# Varying a nanobody against cytidylate kinase

An aspartate on a helix of cytidylate kinase lay amid the loops of the starting nanobody, hydrogen-bonded to the binder's tyrosines. Beyond it stretched a partly hydrophobic surface and the edge of a strand.

Target sequence: MSPPMGVIMPRITISGHPGSGTSTLVSKLSEKYQWTTINGGQVFRDEASRRGLSLSDFGKLCSKDEAVDRELDNTLKTIIQENVIDIVESRLAGWWAYRLDSKCIRLWLQVSDEERANRVSSRENITFDLAFKENYERTNRDSKRYMKMYGIDPEQPEPYTHVVDATEIGTDEVFSRVVEILEASN

Starting nanobody: QVQLVESGGGMVQPGGSLRLSCAASGFTIKYFYMSWVRRAPGKGPEWVSTISLLFGATYYADSVKGRFTISRDNAKNTLYLQMNSLKPEDTALYYCARNFNAGTDPGGMIHWGQGTQVTVSS

This is the structural model for those sequences.
């Protein structure tokens, strides 16, 4: 069996703000295709756990010390360059693939600030106002950090081959649309 | 070609210790979640332990927590399982595995070695 000509790795990068449903999408794609995945957010959570810190406390620590974020980002770049993972899920994965001239699909999953807060409040059983405030502060802090570290605004459309607006559609329809994108690119 | 070769199994008395090794080739273990899974006679696979990529956060099944330690040597591209205070119920064929994604479910693992037998009996 010959390797398929034109198979591009990673097959897709998937990015979005917290509460956009990227993890659910990745899980569904991984199950359908039996694809390998990496989740930058999960690696970050694993490190918080290793240190015995809450995710919030670890995030505050990382706001002051860039070393963890740089090591994670360097690992994601290496993974993209080595063509060893099918799906790379991370806020900046599309930017890394784009800057490395990868021809993969680079997806941004767009969800309005209000709907992201609704989803987070429901999932975590907290008030809408608290979810909205925490999402806003996290997004603003992250955007400032990415601009300072890399000169990147994660929402700029430049790196993305596709944007799917999931504000008013459910996870099954998002999944179906992304499957169509993947299959059309074959 | 991805290859995982387990070793270090054997017979040991209850309360004893063993250290399992898993030599990996064809990929860099640092970039993947790596797991130990065991299969006791007549039973399905049971997740034992996982080490996360990069920073090496560790996770354990309740049945082995405090007795087993997963580790890796990135320079040797080798995964380890130190097993202490072994019990007869730890008797199984032990596999190392490369995970499809983050998680502990054995069904999410894509490459398995041939396994190394651990037998705990008096």
């Amino acid at each position: 069996m010959s390797p398929p000509m034109g198979v591009i790795m990673p097959r897709i990068t998937i990015s979005g703000h917290p509460g956009s449903g990227t993890s659910t999408l990745v899980s569904k794609l991984s199950e359908k295709y039996q694809w390998t995945t990496i989740n930058g957010g999960q690696v970050f959570r694993d490190e918080a756990s290793r240190r015995g810190l809450s995710l919030s406390d670890f995030g505050k620590l990382c706001s002051k010390d860039e070393a963890v974020d740089r090591e994670l980002d360097n690992t994601l770049k290496t993974i993209i360059q080595e063509n060893v993972i099918d799906i790379v899920e991370s806020r900046l994965a599309g930017w890394w693939a784009y800057r490395l001239d990868s021809k993969c699909i680079r997806l941004w999953l767009q969800v309005s600030d209000e709907e992201r807060a609704n989803r987070v409040s429901s999932r975590e059983n907290i008030t809408f106002d608290l979810a909205f405030k925490e999402n806003y502060e996290r997004t603003n802090r992250d955007s400032k950090r990415y601009m300072k570290m890399y000169g990147i605004d994660p929402e700029q459309p430049e790196p993305y081959t596709h944007v799917v607006d999931a504000t008013e559609i459910g996870t099954d329809e998002v999944f179906s649309r992304v499957v169509e994108i993947l299959e059309a690119s074959n | 070609q991805v290859q995982l070769v387990e070793s270090g199994g054997g017979m040991v008395q209850p309360g004893g210790s063993l250290r399992l090794s898993c030599a990996a080739s064809g990929f860099t273990i640092k970039y993947f979640y790596m797991s130990w899974v065991r299969r006791a006679p007549g039973k399905g696979p049971e997740w034992v332990s996982t080490i996360s990529l990069l920073f090496g956060a560790t996770y354990y099944a309740d049945s082995v927590k405090g007795r087993f330690t997963i580790s890796r040597d990135n320079a040797k591209n080798t995964l380890y399982l130190q097993m202490n205070s072994l019990k007869p119920e730890d008797t199984a064929l032990y596999y190392c595995a490369r995970n499809f994604n983050a998680g502990t479910d054995p069904g999410g693992m894509i490459h398995w070695g041939q396994g190394t037998q651990v037998t705990v009996s008096s």

That aspartate was target Asp46. Residues are numbered sequentially along each chain, not by an antibody scheme. All structures and effects on binding were computed, not measured. Each mutant was built from the running best and compared with it.

## Phe100→Leu

Binder Phe100, in CDR3, rested against target Gln34, while its backbone hydrogen-bonded to that of target Thr37. With leucine, predicted affinity increased, and the mutation was carried forward. Leu100 kept both interactions and also reached target Trp35. The smaller, branched side chain probably fitted more easily beside the strand.

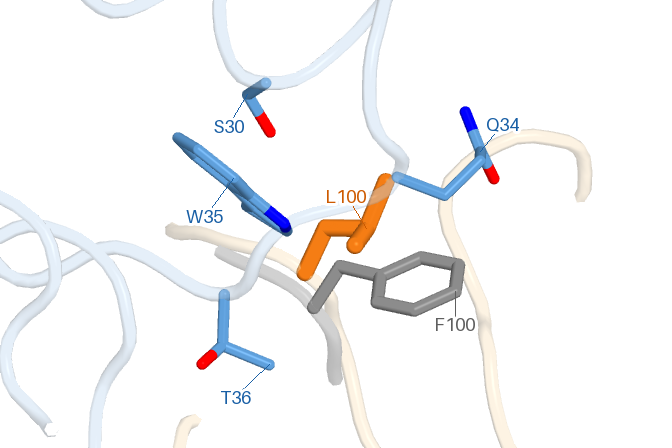
Phe100→Leu, with the old side chain in gray, the new one in orange, and target Ser30, Gln34, Trp35 and Thr36 in blue. The close-ups each come from a single predicted structure, whose polar contacts are dashed; the description keeps to bonds found in a majority of the models.

## Phe32→Trp

In CDR1, binder Phe32 lay against target Thr36, Val84 and Ile85. The tryptophan mutant underperformed badly in silico and was dropped. No reliable binding geometry emerged, so its contacts were unknown. The larger ring may have overfilled this mostly hydrophobic patch.

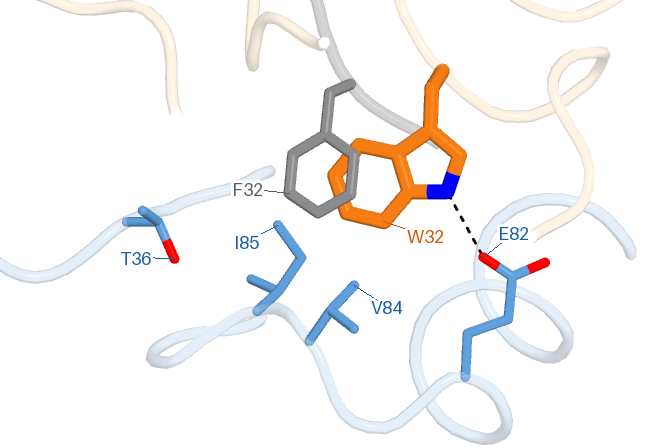
Phe32→Trp beside target Thr36, Glu82, Val84 and Ile85.

## Asn101→Val

Binder Asn101, in CDR3, only grazed target Ser30 and Thr37. Valine decreased predicted affinity, so asparagine stayed. Val101 packed against target Thr37, and binder Leu54 gained contact with target Leu72. These added contacts did not explain the decline.

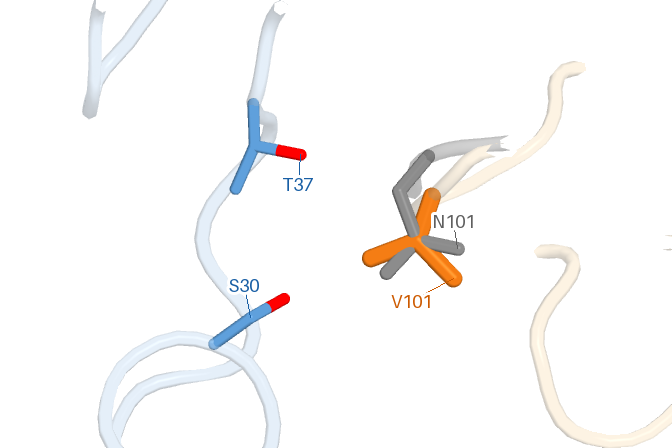
Asn101→Val near target Ser30 and Thr37.

## Phe55→Asn

Binder Phe55, in CDR2, touched target Val43, Glu47 and Glu71, and its backbone hydrogen-bonded to target Arg50. Predicted affinity decreased sharply with asparagine, and the running best stood. The mutant could not be placed with confidence. A short amide probably could not replace a broad ring lying across valine and the carbon stems of the glutamates.

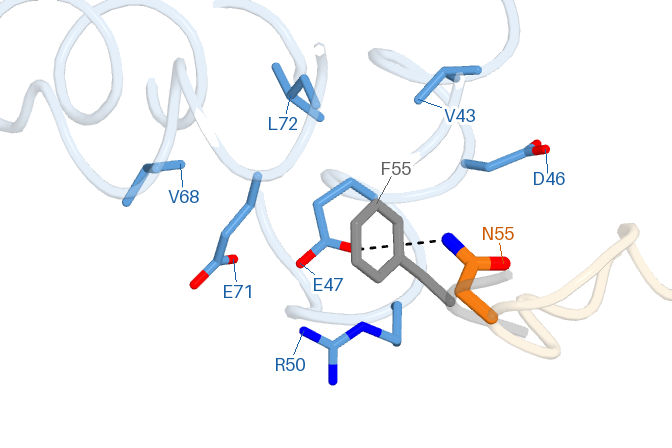
Phe55→Asn among target Val43, Glu47, Arg50 and Glu71.

## Tyr33→Asn

Binder Tyr33, in CDR1, both packed against target Asp46 and hydrogen-bonded to it. In silico, the asparagine mutant fell far behind the running best and was discarded. Its position on the target was uncertain. Asparagine can donate hydrogen bonds, but it likely lacked tyrosine's reach and packing surface.

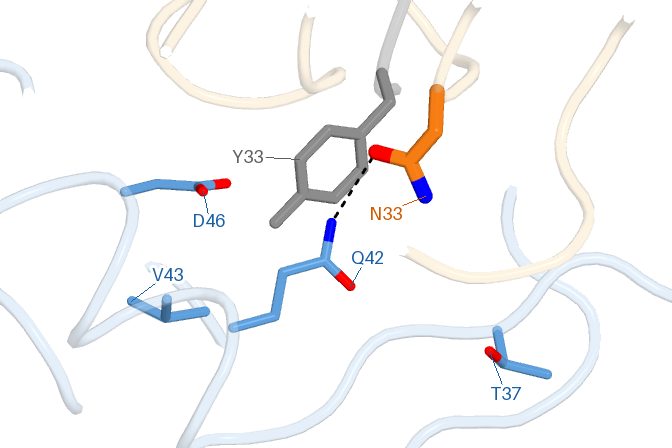
Tyr33→Asn with target Thr37, Gln42, Val43 and Asp46.

## Leu54→Phe

Binder Leu54, in CDR2, touched Thr75 on a target helix. The phenylalanine mutant outperformed the running best in silico and replaced it. Phe54 spanned target Thr75, Thr78 and Ile79, suggesting that the ring covered this helical face more fully. Nearby, binder Tyr31 lost contact with target Ile79 but hydrogen-bonded to Glu82, and binder Tyr33 reached target Ile38.

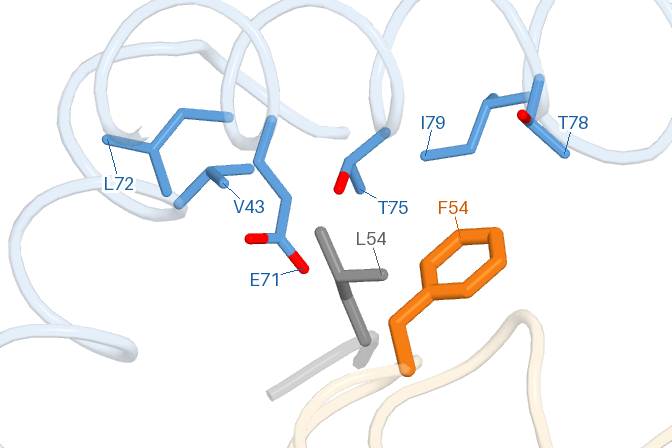
Leu54→Phe beside target Leu72, Thr75, Thr78 and Ile79.

## Ile110→Arg

Binder Ile110, in CDR3, made only glancing contact with target Gln34. Arginine increased predicted affinity and was retained. Arg110 lay against Gln34 and hydrogen-bonded to it, although the bond from binder Tyr31 to target Glu82 disappeared. A long hydrogen-bond donor plausibly suited the glutamine's amide better than a short hydrocarbon did.

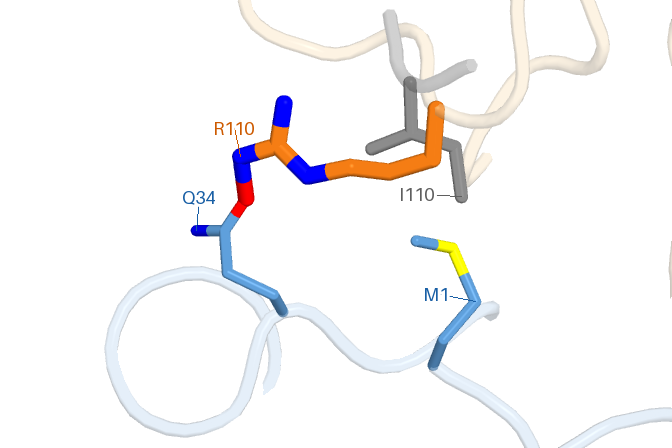
Ile110→Arg near target Met1 and Gln34.

## Phe32→Val

The ring of binder Phe32 still covered target Thr36, Val84 and Ile85. Changing it to valine caused a large decrease in predicted affinity, and phenylalanine remained. Val32 merely brushed Ile85, and binder Phe54 lost contact with target Ile79. Together with the tryptophan result, this suggested a patch that accepted only a narrow range of sizes.

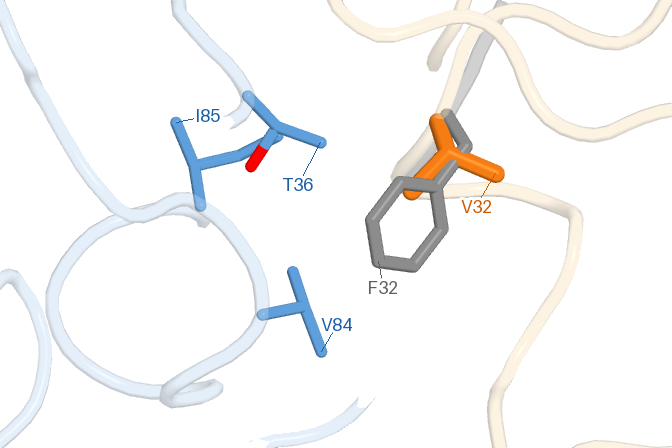
Phe32→Val with target Thr36, Val84 and Ile85.

## Ser52→Arg

Binder Ser52, in CDR2, sat against target Asp46. The arginine mutant underperformed by a wide margin in silico and was set aside. It yielded no dependable model of the complex. Although arginine can pair with aspartate, there was probably too little room for it where serine already made contact.

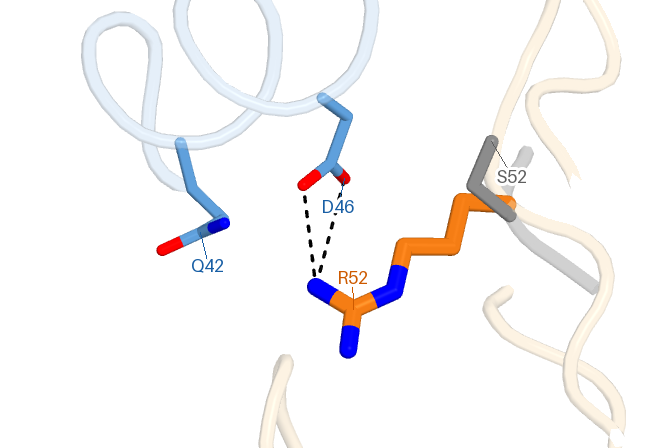
Ser52→Arg near target Gln42 and Asp46.

## Tyr33→Lys

This mutation put a positive charge in place of binder Tyr33, which packed against and hydrogen-bonded to target Asp46. Predicted affinity decreased steeply, so tyrosine was kept. The bound arrangement was unresolved. As with asparagine, a potential polar partner for Asp46 seemed a poor substitute for a hydroxyl held on a rigid ring.

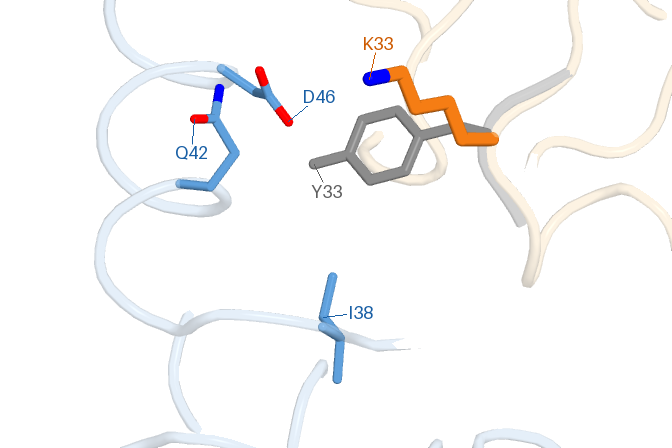
Tyr33→Lys laid onto the earlier design's pose, with target Ile38, Gln42 and Asp46.

## Phe55→Leu

In the running best, binder Phe55 lay against target Glu47 and Glu71. Leucine underperformed in silico and was not adopted. Leu55 retained only the Glu47 contact, and the nanobody shifted on the target. Binder Ala57 parted from target Arg50, and binder Leu100 from target Thr36. Hydrophobicity alone seemed insufficient, perhaps because the ring helped seat the whole binder.

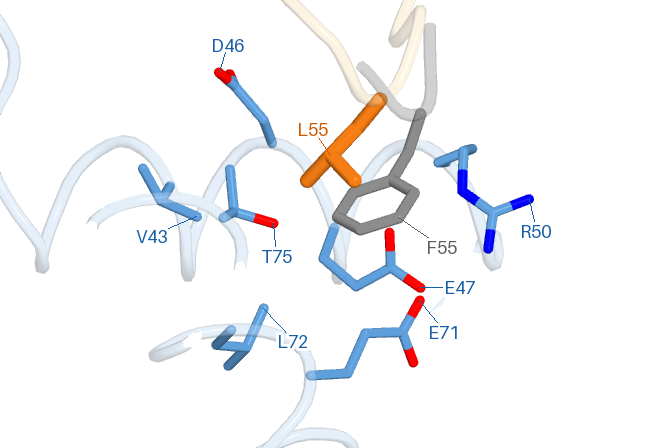
Phe55→Leu among target Val43, Glu47, Arg50 and Glu71.

## Gly103→Ser

Binder Gly103, in CDR3, had no consistent contact with the target. Predicted affinity increased with serine, and this mutant became the running best. Ser103 had no lasting target partner either, so contacts did not account for the gain. Serine allows fewer backbone conformations than glycine and may have steadied the loop.

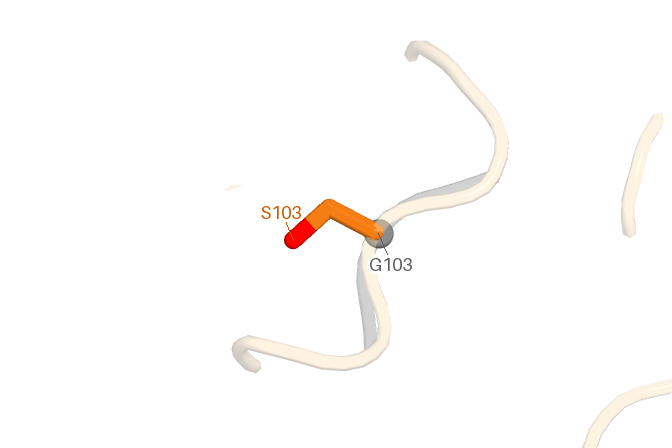
Gly103→Ser, with no target residue close enough to be drawn.

## Leu53→Met

Binder Leu53, in CDR2, bridged target Ile38 and Ile79. Methionine greatly decreased predicted affinity, leaving the running best unchanged. Met53 touched Ile38 but no longer Ile79. Leucine's branched tip probably filled the space between strand and helix in a way that a flexible, unbranched chain could not.

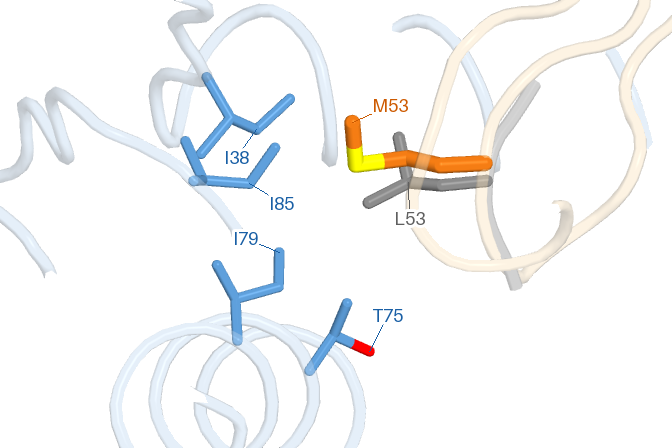
Leu53→Met beside target Ile38, Thr75, Ile79 and Ile85.

## Phe55→Tyr

This mutation added a hydroxyl to binder Phe55, whose ring contacted target Glu47 and Glu71. The mutant underperformed in silico, and phenylalanine stayed. Tyr55 packed against target Arg50 and Glu71 and hydrogen-bonded to the latter, but left Glu47. The new bond may not have repaid the altered packing and the cost of stripping water from the polar groups.

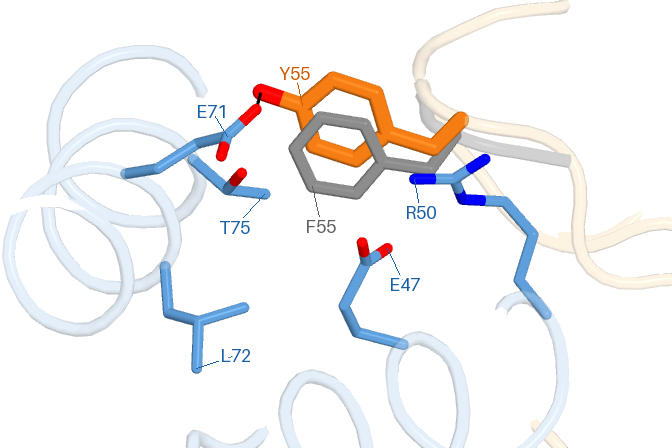
Phe55→Tyr with target Glu47, Arg50 and Glu71.

## Ala102→Lys

Binder Ala102, in CDR3, nestled against target Gln42. A large decrease in predicted affinity followed the change to lysine, which was rejected. No trustworthy placement was obtained. The long, charged side chain may have crowded a spot that accommodated a methyl group.

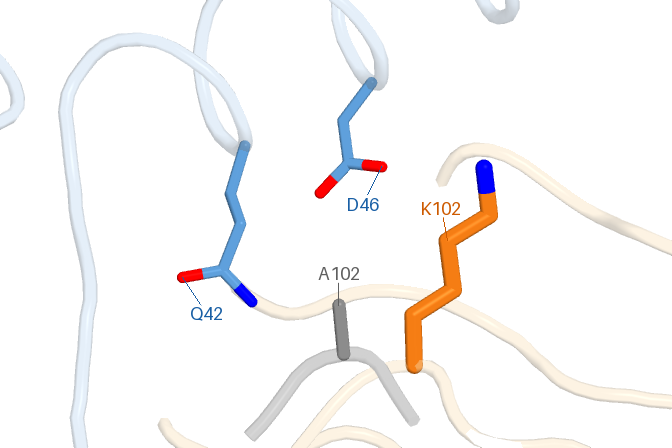
Ala102→Lys near target Gln42 and Asp46.

## The resulting design and the target's preferences

The best design overall carried Leu54→Phe + Phe100→Leu + Gly103→Ser + Ile110→Arg. It far outperformed the starting nanobody in silico, and its interface was modelled with confidence.

Final sequence: QVQLVESGGGMVQPGGSLRLSCAASGFTIKYFYMSWVRRAPGKGPEWVSTISLFFGATYYADSVKGRFTISRDNAKNTLYLQMNSLKPEDTALYYCARNLNASTDPGGMRHWGQGTQVTVSS

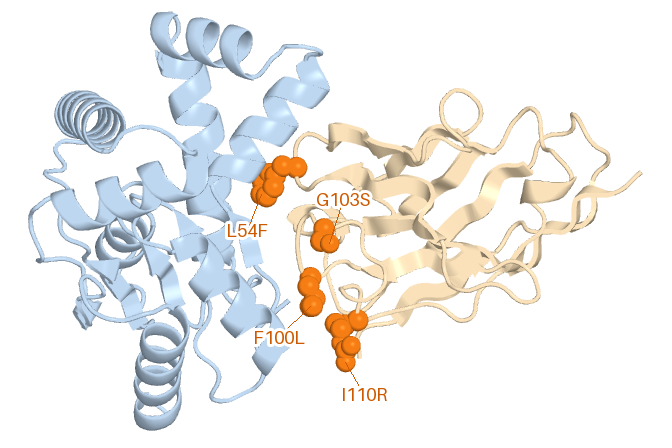
The final complex, with the target in pale blue, the binder in pale orange, and side chains that differ from the start as orange spheres.

Around target Asp46, the predictions favored tyrosine at binder position 33 and the small Ser52, with Ala102 against nearby target Gln42. Binder Tyr59 also hydrogen-bonded to Asp46 but was never varied.

For packing, they favored binder Phe32 against target Val84 and Ile85, Leu53 between target Ile38 and Ile79, Phe54 along target Thr75, Thr78 and Ile79, and Phe55 across target Glu47 and Glu71. In CDR3, they preferred Leu100 beside the target strand, Arg110 as a hydrogen-bond partner for target Gln34, and serine over glycine at 103.

The changes to avoid, by the same predictions, were long, positively charged side chains at binder positions 33, 52 and 102, despite the nearby aspartate, and asparagine in place of the rings at 33 and 55. Valine at 101 was also disfavored, as were seemingly mild swaps: tryptophan or valine at 32, methionine at 53, and leucine or tyrosine at 55. At those three packing positions, the modelled target appeared to want a particular shape as well as a hydrophobic surface.